Q: The target is Rpo11, a subunit of archaeal DNA-directed RNA polymerase: MEIETKKNEKDYLEIEIKGEDVGFAQALKELLFEDKDVEFAACRMDHPQAANPVLIIRTKKGSPMFALKNALKKLRKEAADFKDELKAAKKPKK

The starting design is this antibody Fv: VH: QVQLVQSGAEVKKPGSSVKVSCKASGYTFTSSDINWVRQAPGQGLEWMGWIDPLKGVVYYNPKFKGRVTITADKSTSTAYMELSSLRSEDTAVYYCARGDGDDDDDYWGQGTTVTVSS VL: DIVMTQSPDSLAVSLGERATINCRSSQSLLYSDGVLRLEWYQQKPGQPPKLLIYKASTRASGVPDRFSGSGSGTDFTLTISSLQAEDVAVYYCFHDLNLPETFGGGTKVEIK

Backbone model:
């Protein structure tokens, strides 16, 4: 996966997410909404079927890219937590 | 222990490419970002970009304008940085580093010297 | 881009004396959670950089008490209260609040 900056301003970022489906971009959007500095987050497709998703982020004080890094960090934590739940579910039952 | 081991020194001609490897051990490779930082002789540190190895999300410093490609191989726990269209001003030590500024985790590779000369 | 300006470029300090390094950012490094997104790194000759301070004032594990970070908004200071021989290095401030992430130009500390 690779991100390409389409627009980068002090408090506004548009990035194209290459190599992932719209579901991933929507998951990032959901995580961005948890950040109190994020004023607005959206995911759009500029062209049906052939387009990569575009993630849009507006922030109040910090940079939108820092908000994105925080969202990615949360995603990694959620992946690790899910792995732990799978290990717990494998415990023998008698 | 956490360790980042980089590939060896390279001597390159202008216009060529270099690919530096950074093999991680002692931690779950996908749990942390890998950053690439370079330092020209006698100069300061310059941030080149980062990768989230879980999803392969990359971001490049626009200064390099498409000359940098950062990748990660989860199966070998190895990150790569490739710099193309080399110029003499690309002569530097190239570091990979792990850390995110939220805790005291801070691990750097030993550095890879890249020399670009005619 | 956030510009990080360090001063001085170099300084010579007698053993046991105080060394003061300043870093100024072109915009506030304070995030909405109240955390200052500023780090200090030490780089000794022939070595990679090492984290000293994160969140502007929190010492990393294993960093001696003589190192302290302070500051707010756009103005930050790294202080070495009693310079030791092993503190001869170049010191860099760094931010991750915006892209690109940038280092200051560095401050070389030498023994007078």
């Amino acid at each position: 996966m690779e991100i390409e900056t389409k627009k980068n301003e002090k408090d506004y970022l548009e990035i194209e997410i290459k190599g992932e489906d719209v579901g991933f971009a929507q998951a990032l959007k959901e995580l961005l909404f948890e950040d109190k500095d994020v004023e607005f987050a959206a995911c759009r497709m500029d062209h049906p079927q052939a387009a990569n998703p575009v993630l849009i982020i507006r922030t109040k004080k910090g940079s939108p890219m820092f908000a994105l890094k925080n969202a990615l960090k949360k995603l990694r934590k959620e992946a690790a937590d899910f792995k732990d739940e799978l290990k717990a579910a494998k415990k023998p039952k008698k | 222990q956490v360790q980042l081991v980089q590939s060896g020194a390279e001597v390159k001609k202008p216009g060529s490419s270099v690919k530096v490897s950074c093999k991680a051990s002692g931690y779950t490779f996908t749990s942390s970002d890998i950053n690439w930082v370079r330092q020209a002789p006698g100069q300061g540190l310059e941030w080149m970009g980062w990768i989230d190895p879980l999803k392969g999300v990359v971001y490049y410093n626009p200064k390099f304008k498409g000359r940098v490609t950062i990748t990660a191989d989860k199966s070998t726990s190895t990150a790569y940085m490739e710099l193309s269209s080399l110029r003499s001003e690309d002569t530097a030590v190239y570091y990979c580093a792990r850390g995110d500024g939220d805790d005291d985790d801070d691990y750097w590779g030993q550095g890879t010297t890249v020399t670009v000369s005619s | 881009d956030i510009v990080m300006t360090q001063s001085p470029d170099s300084l010579a300090v007698s053993l046991g004396e105080r060394a003061t390094i300043n870093c100024r950012s072109s915009q506030s490094l304070l995030y909405s959670d109240g955390v200052l997104r500023l780090e200090w790194y030490q780089q000794k000759p022939g070595q990679p950089p090492k984290l000293l301070i994160y969140k502007a004032s929190t010492r990393a594990s294993g960093v001696p008490d003589r190192f302290s970070g302070s500051g707010s908004g756009t103005d930050f200071t790294l202080t070495i209260s009693s310079l030791q021989a092993e503190d001869v290095a170049v010191y860099y401030c760094f931010h991750d609040l915006n892209l690109p992430e940038t280092f200051g130009g560095g401050t070389k500390v030498e023994i007078k």

How does it sit on the target?

A: All structures and binding outcomes here are computed predictions, not measurements. Numbering is sequential along each chain; binder residues carry VH or VL, and unprefixed residues are the target's.

Acidic side chains meet a basic target helix: VH Asp33 and VH Asp52 pair with Arg76, VH Asp100 and VH Asp102 with Lys73, and VL Glu101 with Lys69. The VH CDR2 loop covers a hydrophobic patch including Ile3, Phe24, Met65 and Leu72. VL Tyr31 and VL Ser32 hydrogen-bond to Asp35 and Asp37, while the VL Leu97 backbone holds Ser63.

Q: What happens with VL Tyr31Ala and VL Ser32Arg?

A: Predicted binding is greatly reduced, and no reliable pose emerges. Alanine cannot reproduce the tyrosine's hydrogen bond to Asp35 or its broad packing, and arginine is much bulkier than the serine beside Asp37. Either swap could be responsible.

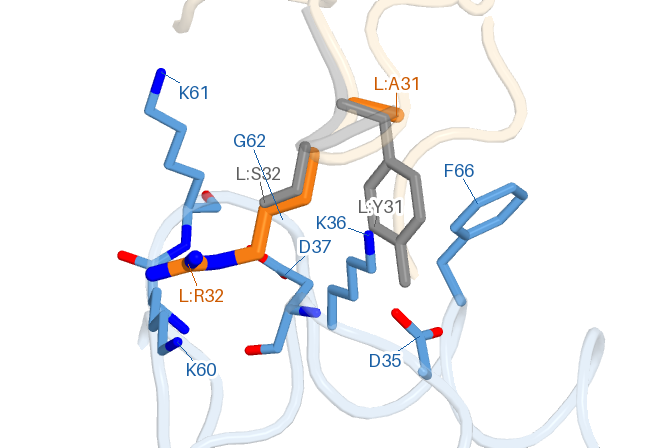
VL Tyr31Ala and VL Ser32Arg are overlaid on the earlier pose near Asp35, Asp37 and Phe66, with old side chains gray, new ones orange and target residues blue. Dashes in these pictures mark polar contacts in a single prediction; a bond that most other predictions lack is treated as absent in the text.

Q: How about VH Asp33Ala, VH Asp100Gly and VL Tyr31His?

A: This design has reduced predicted binding. Its placement is uncertain, but it removes acids that paired with Arg76 and Lys73 and shrinks the ring against Phe66, all plausible costs.

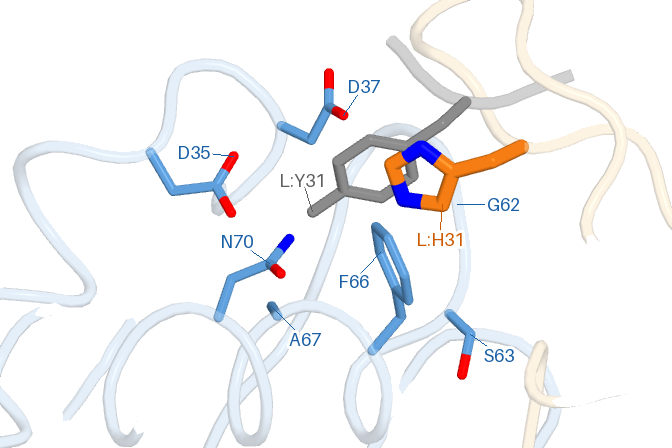
VL Tyr31His is shown with target Asp35, Asp37 and Phe66.

Q: What do VH Gly56Val and VL Tyr31Val do?

A: They reduce predicted binding. VH position 56 only grazes Met1 either way. VL Val31 makes no lasting contact where tyrosine reached Asp35, Asp37, Gly62 and Phe66, and a new backbone hydrogen bond from VL Leu30 to Lys61 apparently fails to compensate.

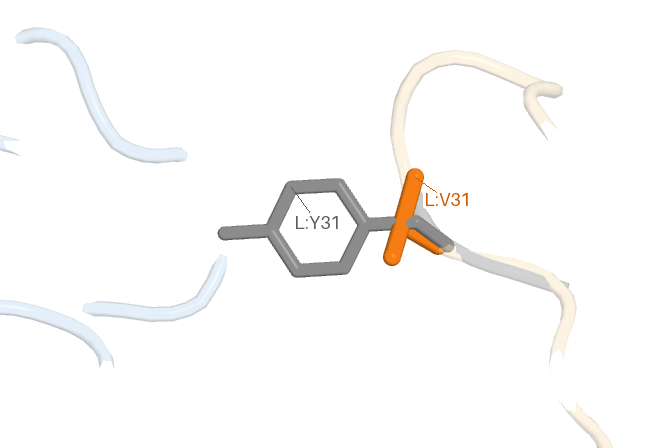
VL Tyr31Val appears in the new pose, with no target residue near enough to draw.

Q: And VH Val58Glu with VH Asp100Phe?

A: Predicted binding is reduced. VH position 58 has no stable contact before or after, while VH Phe100 merely brushes Lys73, the aspartate's salt-bridge partner. That lysine probably suits a negative charge better than a ring.

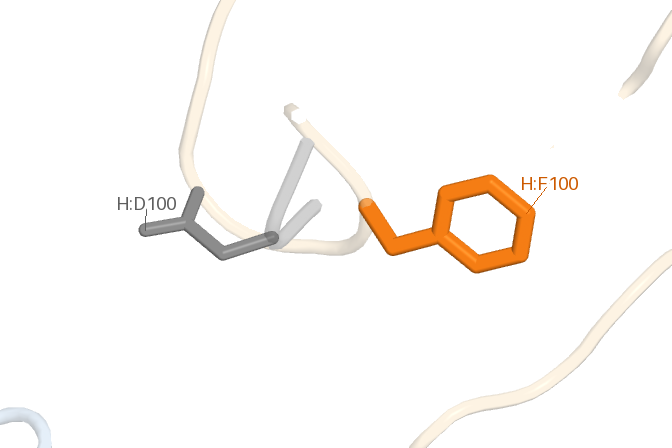
VH Asp100Phe appears in the new pose, without any target residue in drawing range.

Q: What comes of VH Asp52Arg, VL Tyr31Leu and VL Leu97Tyr?

A: Predicted binding is sharply reduced, with no dependable pose. A positive charge replacing a partner of Arg76 could repel it. Leucine also lacks the hydroxyl that bonded to Asp35, and the new tyrosine may crowd Gly62 and Ser63.

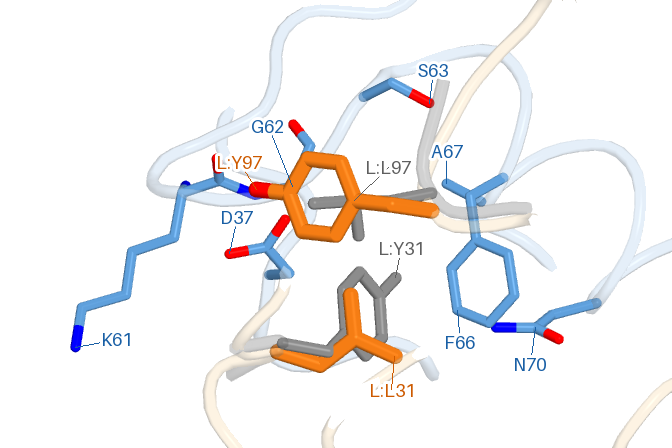
VL Tyr31Leu and VL Leu97Tyr are overlaid on the earlier pose near target Gly62, Ser63 and Phe66.

Q: How does a design with VH Val58Ala and VL Arg37Ser fare?

A: Its predicted binding is much reduced, and its position is unresolved. VL Arg37 lay against Phe66, which serine may be too short to reach. VH Val58 had no regular target contact, though an indirect effect on its loop is possible.

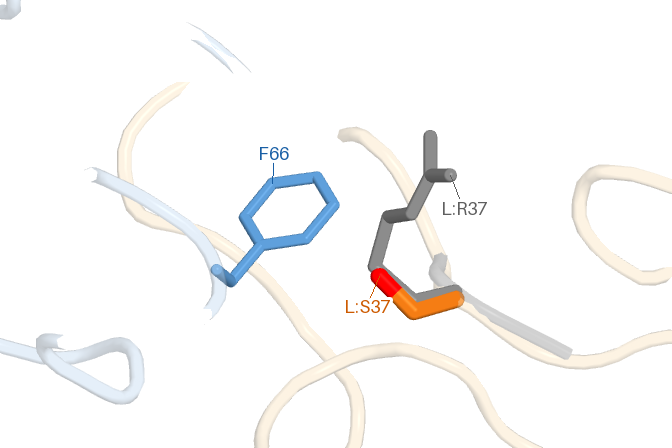
VL Arg37Ser is placed on the earlier pose beside target Phe66.

Q: What about VH Leu54Val and VL Glu101Pro?

A: The pair greatly reduces predicted binding and leaves no trustworthy pose. Proline cannot keep the salt bridge to Lys69 and might distort the loop, while valine shortens a side chain that rested on Arg76.

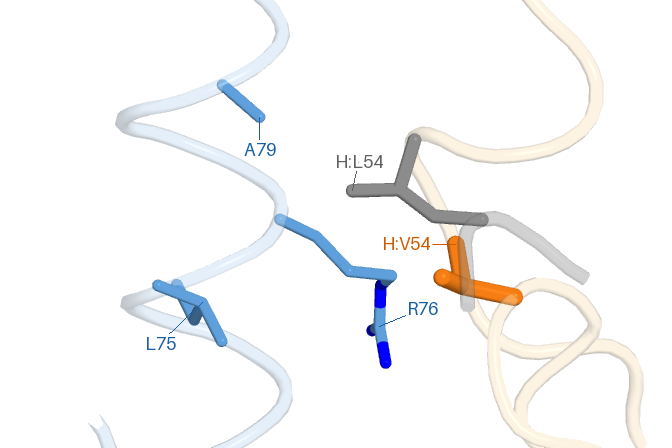
VH Leu54Val is shown with target Leu75, Arg76 and Ala79.

Q: Suppose the swaps are VH Asp33Thr and VH Asp52Arg?

A: Predicted binding is strongly reduced. Both acids that held Arg76 are gone, and one position now shares its charge. Poor charge matching is the likely cause, although the pose is too uncertain to confirm it.

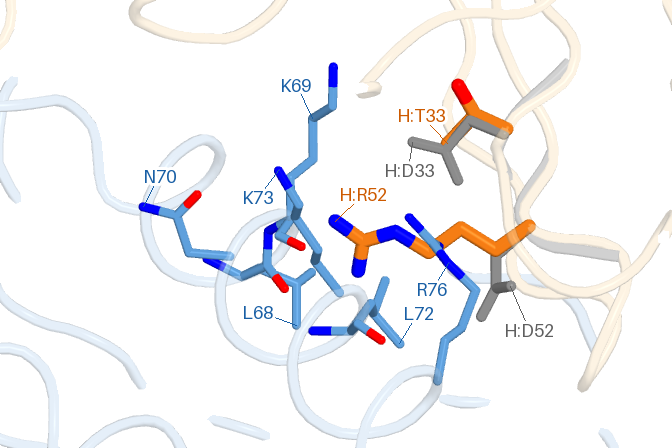
VH Asp33Thr and VH Asp52Arg are overlaid on the earlier pose near target Leu72, Lys73 and Arg76.

Q: What follows from VH Leu54Ile and VH Asp100Gly?

A: Reduced predicted binding. Isoleucine leans on Arg76 as leucine did, but glycine gives up the Lys73 salt bridge. That looks like the larger cost, though the swaps are not tested separately.

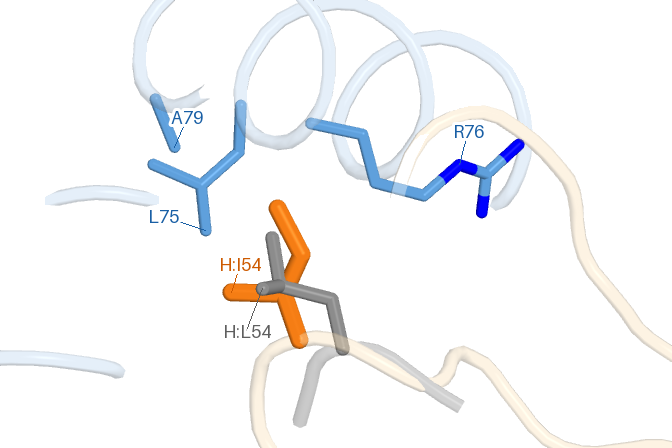
VH Leu54Ile appears beside target Leu75, Arg76 and Ala79.

Q: And VH Asp33Ala, VH Val57Thr and VL Leu99Phe?

A: Predicted binding is essentially unchanged, so the starting design remains the running best. VH Thr57 keeps valine's contacts with Met1, Ile3 and Leu72, and VL Phe99 stays on Met65. VH Ala33 loses the Arg76 salt bridge, but VH Asp100 switches from Lys73 to Arg76, perhaps offsetting that loss.

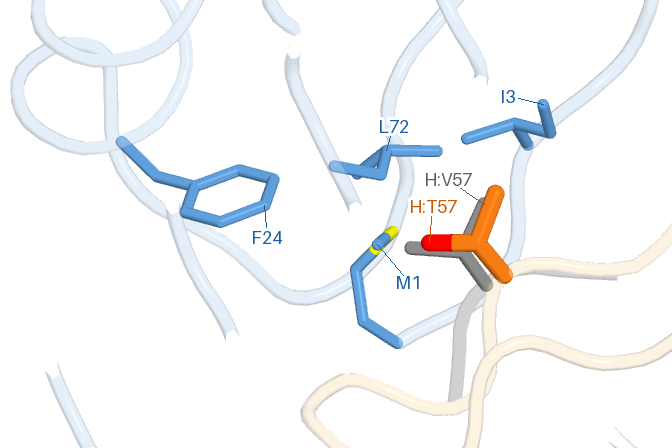
VH Val57Thr is shown among target Met1, Ile3, Phe24 and Leu72.

Q: What happens with VH Lys55Tyr and VL Leu99Phe?

A: Predicted binding is improved, and both swaps enter the running best. The pose shifts. Where lysine touched Phe24 and Leu75, VH Tyr55 lies against Met1, Ile3, Phe24 and Leu72, its backbone hydrogen-bonding to that of Ile3. VL Phe99 reaches Phe66 and Lys69 as well as Met65. The rings plausibly cover this largely hydrophobic surface more fully, though neither earns the credit alone.

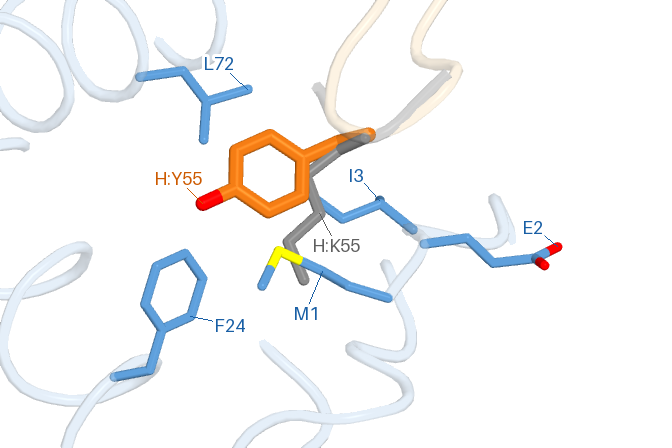
VH Lys55Tyr appears in the new pose with target Met1, Ile3, Phe24 and Leu72.

Q: From there, what about VH Leu54Phe, VL Tyr31Arg and VL Asn98Phe?

A: Together they improve predicted binding, and all three carry forward in the running best. VL Arg31 replaces tyrosine's hydrogen bonds to Asp35 and Asn70 with salt bridges to Asp35 and Asp37, and rests against Phe66. As the pose shifts again, VH Phe54 meets Arg76 where leucine had met Met1, and VH Tyr55 leaves Ile3 and gains Leu75 and Arg76. VL Phe98 keeps Gly62 but loses Phe66 and a hydrogen bond to Ser63. Matching the acidic loop with a positive charge may contribute, but no swap is isolated.

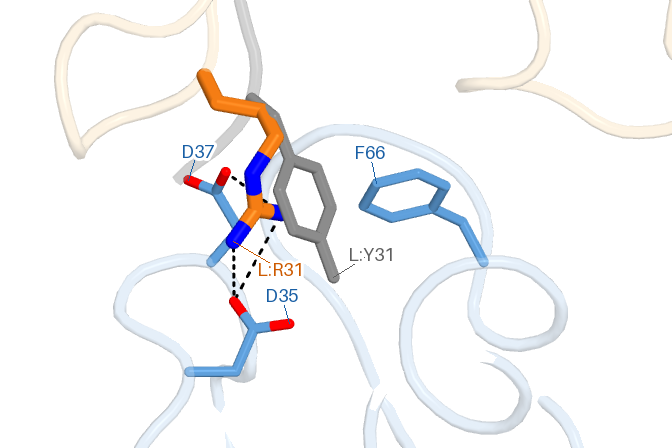
VL Tyr31Arg appears in the new pose with target Asp35, Asp37 and Phe66.

Q: How do VH Asp33Gly and VL Phe98Asn compare with that running best?

A: Predicted binding is heavily reduced. VL Asn98 regains its hydrogen bond to the Ser63 backbone, but glycine forfeits the salt bridge to Arg76. The bridges from VH Asp100 to Lys73 and VL Arg31 to Asp35 also vanish, suggesting a wider disturbance of charge pairing.

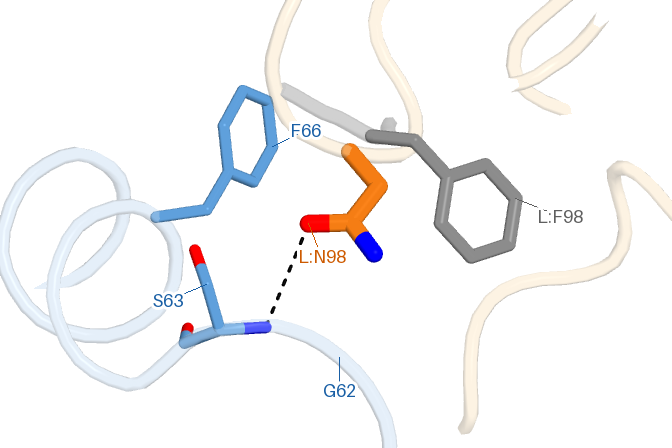
VL Phe98Asn is shown in the new pose near target Gly62, Ser63 and Phe66.

Q: What do VH Asp33Thr, VL Asp96Val and VL Leu97Val give?

A: A design with reduced predicted binding. Threonine only skims Lys69 and Arg76, without the salt bridge. VL Val96 still touches Phe66, while VL Val97 keeps the backbone bonds to Ser63 but stops packing against Gly62 and Phe66. Lost charge and lost packing could both matter.

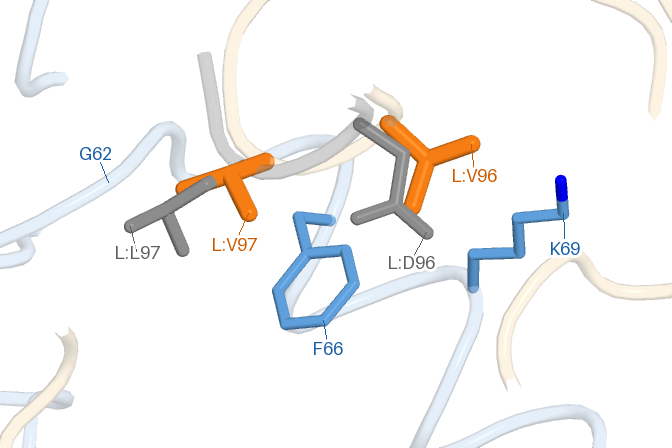
VL Asp96Val and VL Leu97Val are shown with target Gly62, Phe66 and Lys69.

Q: And VH Ser32Asn, VH Tyr59Phe and VL Leu97Ile?

A: They leave predicted binding about the same and are not kept. VH position 32 stays at the fringe of Arg76. VH Phe59 loses the hydrogen bond to Thr5 but retains Met65 and Leu68 and adds Leu13, possibly an even trade. VL Ile97 releases Phe66 while holding Gly62 and Ser63.

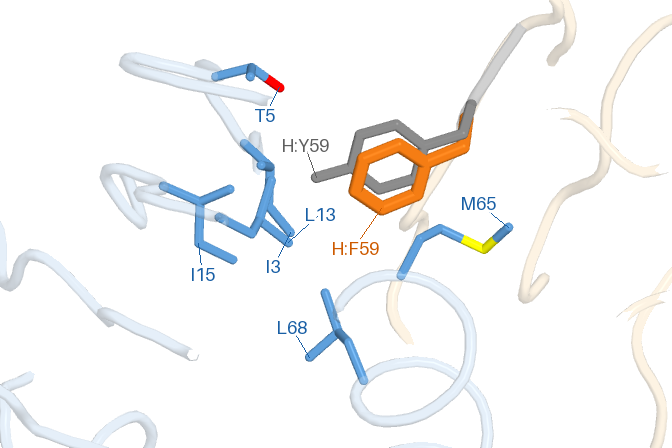
VH Tyr59Phe is shown among target Thr5, Leu13, Met65 and Leu68.

Q: What is the effect of VH Asp52Glu, VH Val57Tyr and VL Ser32Arg?

A: Predicted binding is greatly reduced, and the binder cannot be placed reliably. Each swap enlarges a residue already in contact: VH Asp52 with Arg76, VH Val57 with Ile3 and Leu72, and VL Ser32 with Lys36 and Asp37. Crowding is a reasonable guess.

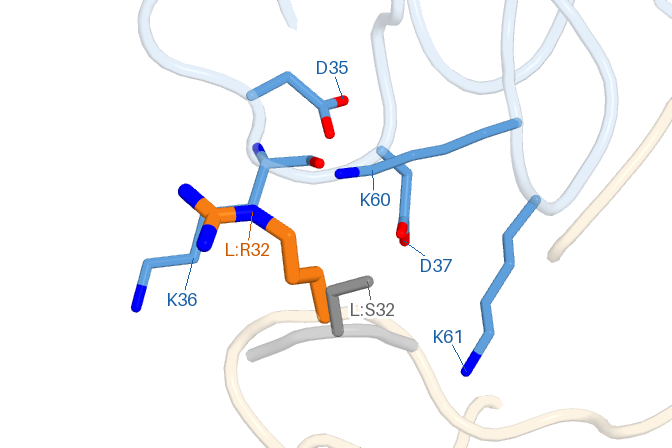
VL Ser32Arg is overlaid on the earlier pose near target Asp35, Lys36 and Asp37.

Q: How about VH Asp52Val, VH Tyr59Val and VL Arg31Ser?

A: These swaps sharply reduce predicted binding. VH Val52 loses the salt bridge to Arg76, and VL Ser31 those to Asp35 and Asp37. VH Val59 keeps Met65 but no longer reaches Thr5 or Leu68. Thinning three parts of the interface at once probably explains the drop.

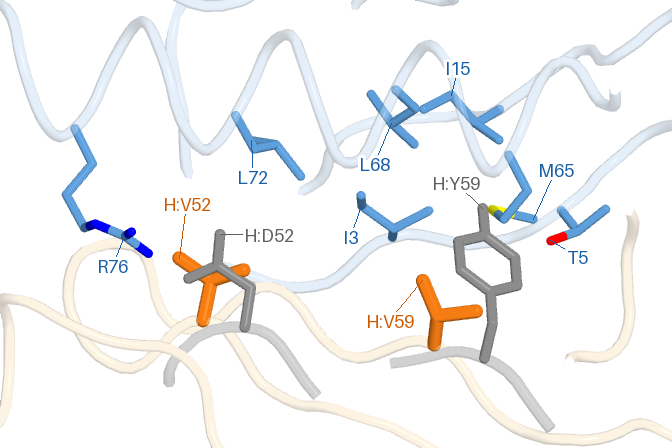
VH Asp52Val and VH Tyr59Val appear with target Thr5, Met65, Leu68 and Arg76.

Q: What happens with VH Phe54Tyr, VL Asp96Leu and VL Leu97Ser?

A: Predicted binding is much reduced. VH Tyr54 still rests on Arg76, but both VL positions now scarcely reach Phe66, and VL Ser97 loses Gly62 and the backbone bonds to Ser63. Since valine and isoleucine keep those bonds, a branched hydrophobic side chain may help position this backbone.

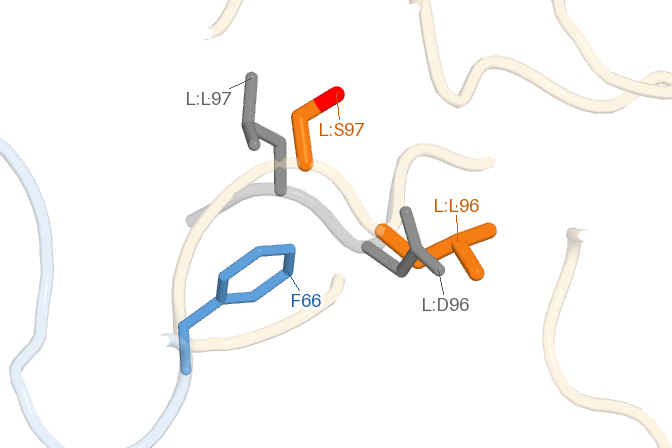
VL Asp96Leu and VL Leu97Ser appear in the new pose beside target Phe66.

Q: Which design is best overall?

A: The one carrying VH Leu54Phe, VH Lys55Tyr, VL Tyr31Arg, VL Asn98Phe and VL Leu99Phe. Its predicted binding is greatly improved over the start, and its interface is modelled with confidence.

Its sequence is: VH: QVQLVQSGAEVKKPGSSVKVSCKASGYTFTSSDINWVRQAPGQGLEWMGWIDPFYGVVYYNPKFKGRVTITADKSTSTAYMELSSLRSEDTAVYYCARGDGDDDDDYWGQGTTVTVSS VL: DIVMTQSPDSLAVSLGERATINCRSSQSLLRSDGVLRLEWYQQKPGQPPKLLIYKASTRASGVPDRFSGSGSGTDFTLTISSLQAEDVAVYYCFHDLFFPETFGGGTKVEIK

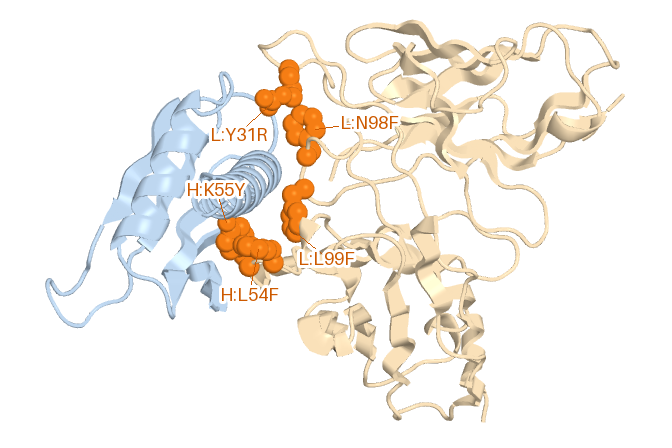
The whole complex shows the target in pale blue and the binder in pale orange, with side chains changed from the start as orange spheres.

Q: What does this target want from a binder?

A: The predictions favor acids facing the basic helix: VH Asp33 and VH Asp52 at Arg76, VH Asp100 and VH Asp102 at Lys73, and VL Glu101 at Lys69. At the acidic loop, they favor VL Arg31 bridging Asp35 and Asp37, beside a small, hydrogen-bonding VL Ser32.

For packing, they favor aromatic rings: VH Phe54 on Arg76, VH Tyr55 across Phe24, Leu72 and Leu75, VL Phe98 on Gly62, and VL Phe99 on Met65. Tyrosine or phenylalanine appears to suit VH position 59, compact valine or threonine VH position 57, and leucine or isoleucine VL position 97, whose backbone holds Ser63.

They argue against replacing VH Asp52, neutralizing VH Asp100, putting arginine at VL position 32, or using small or aliphatic residues at VL position 31. Losing VH Asp33 is tolerated in only one combination. Because every design changes several residues, these preferences are inferences, best supported as a set.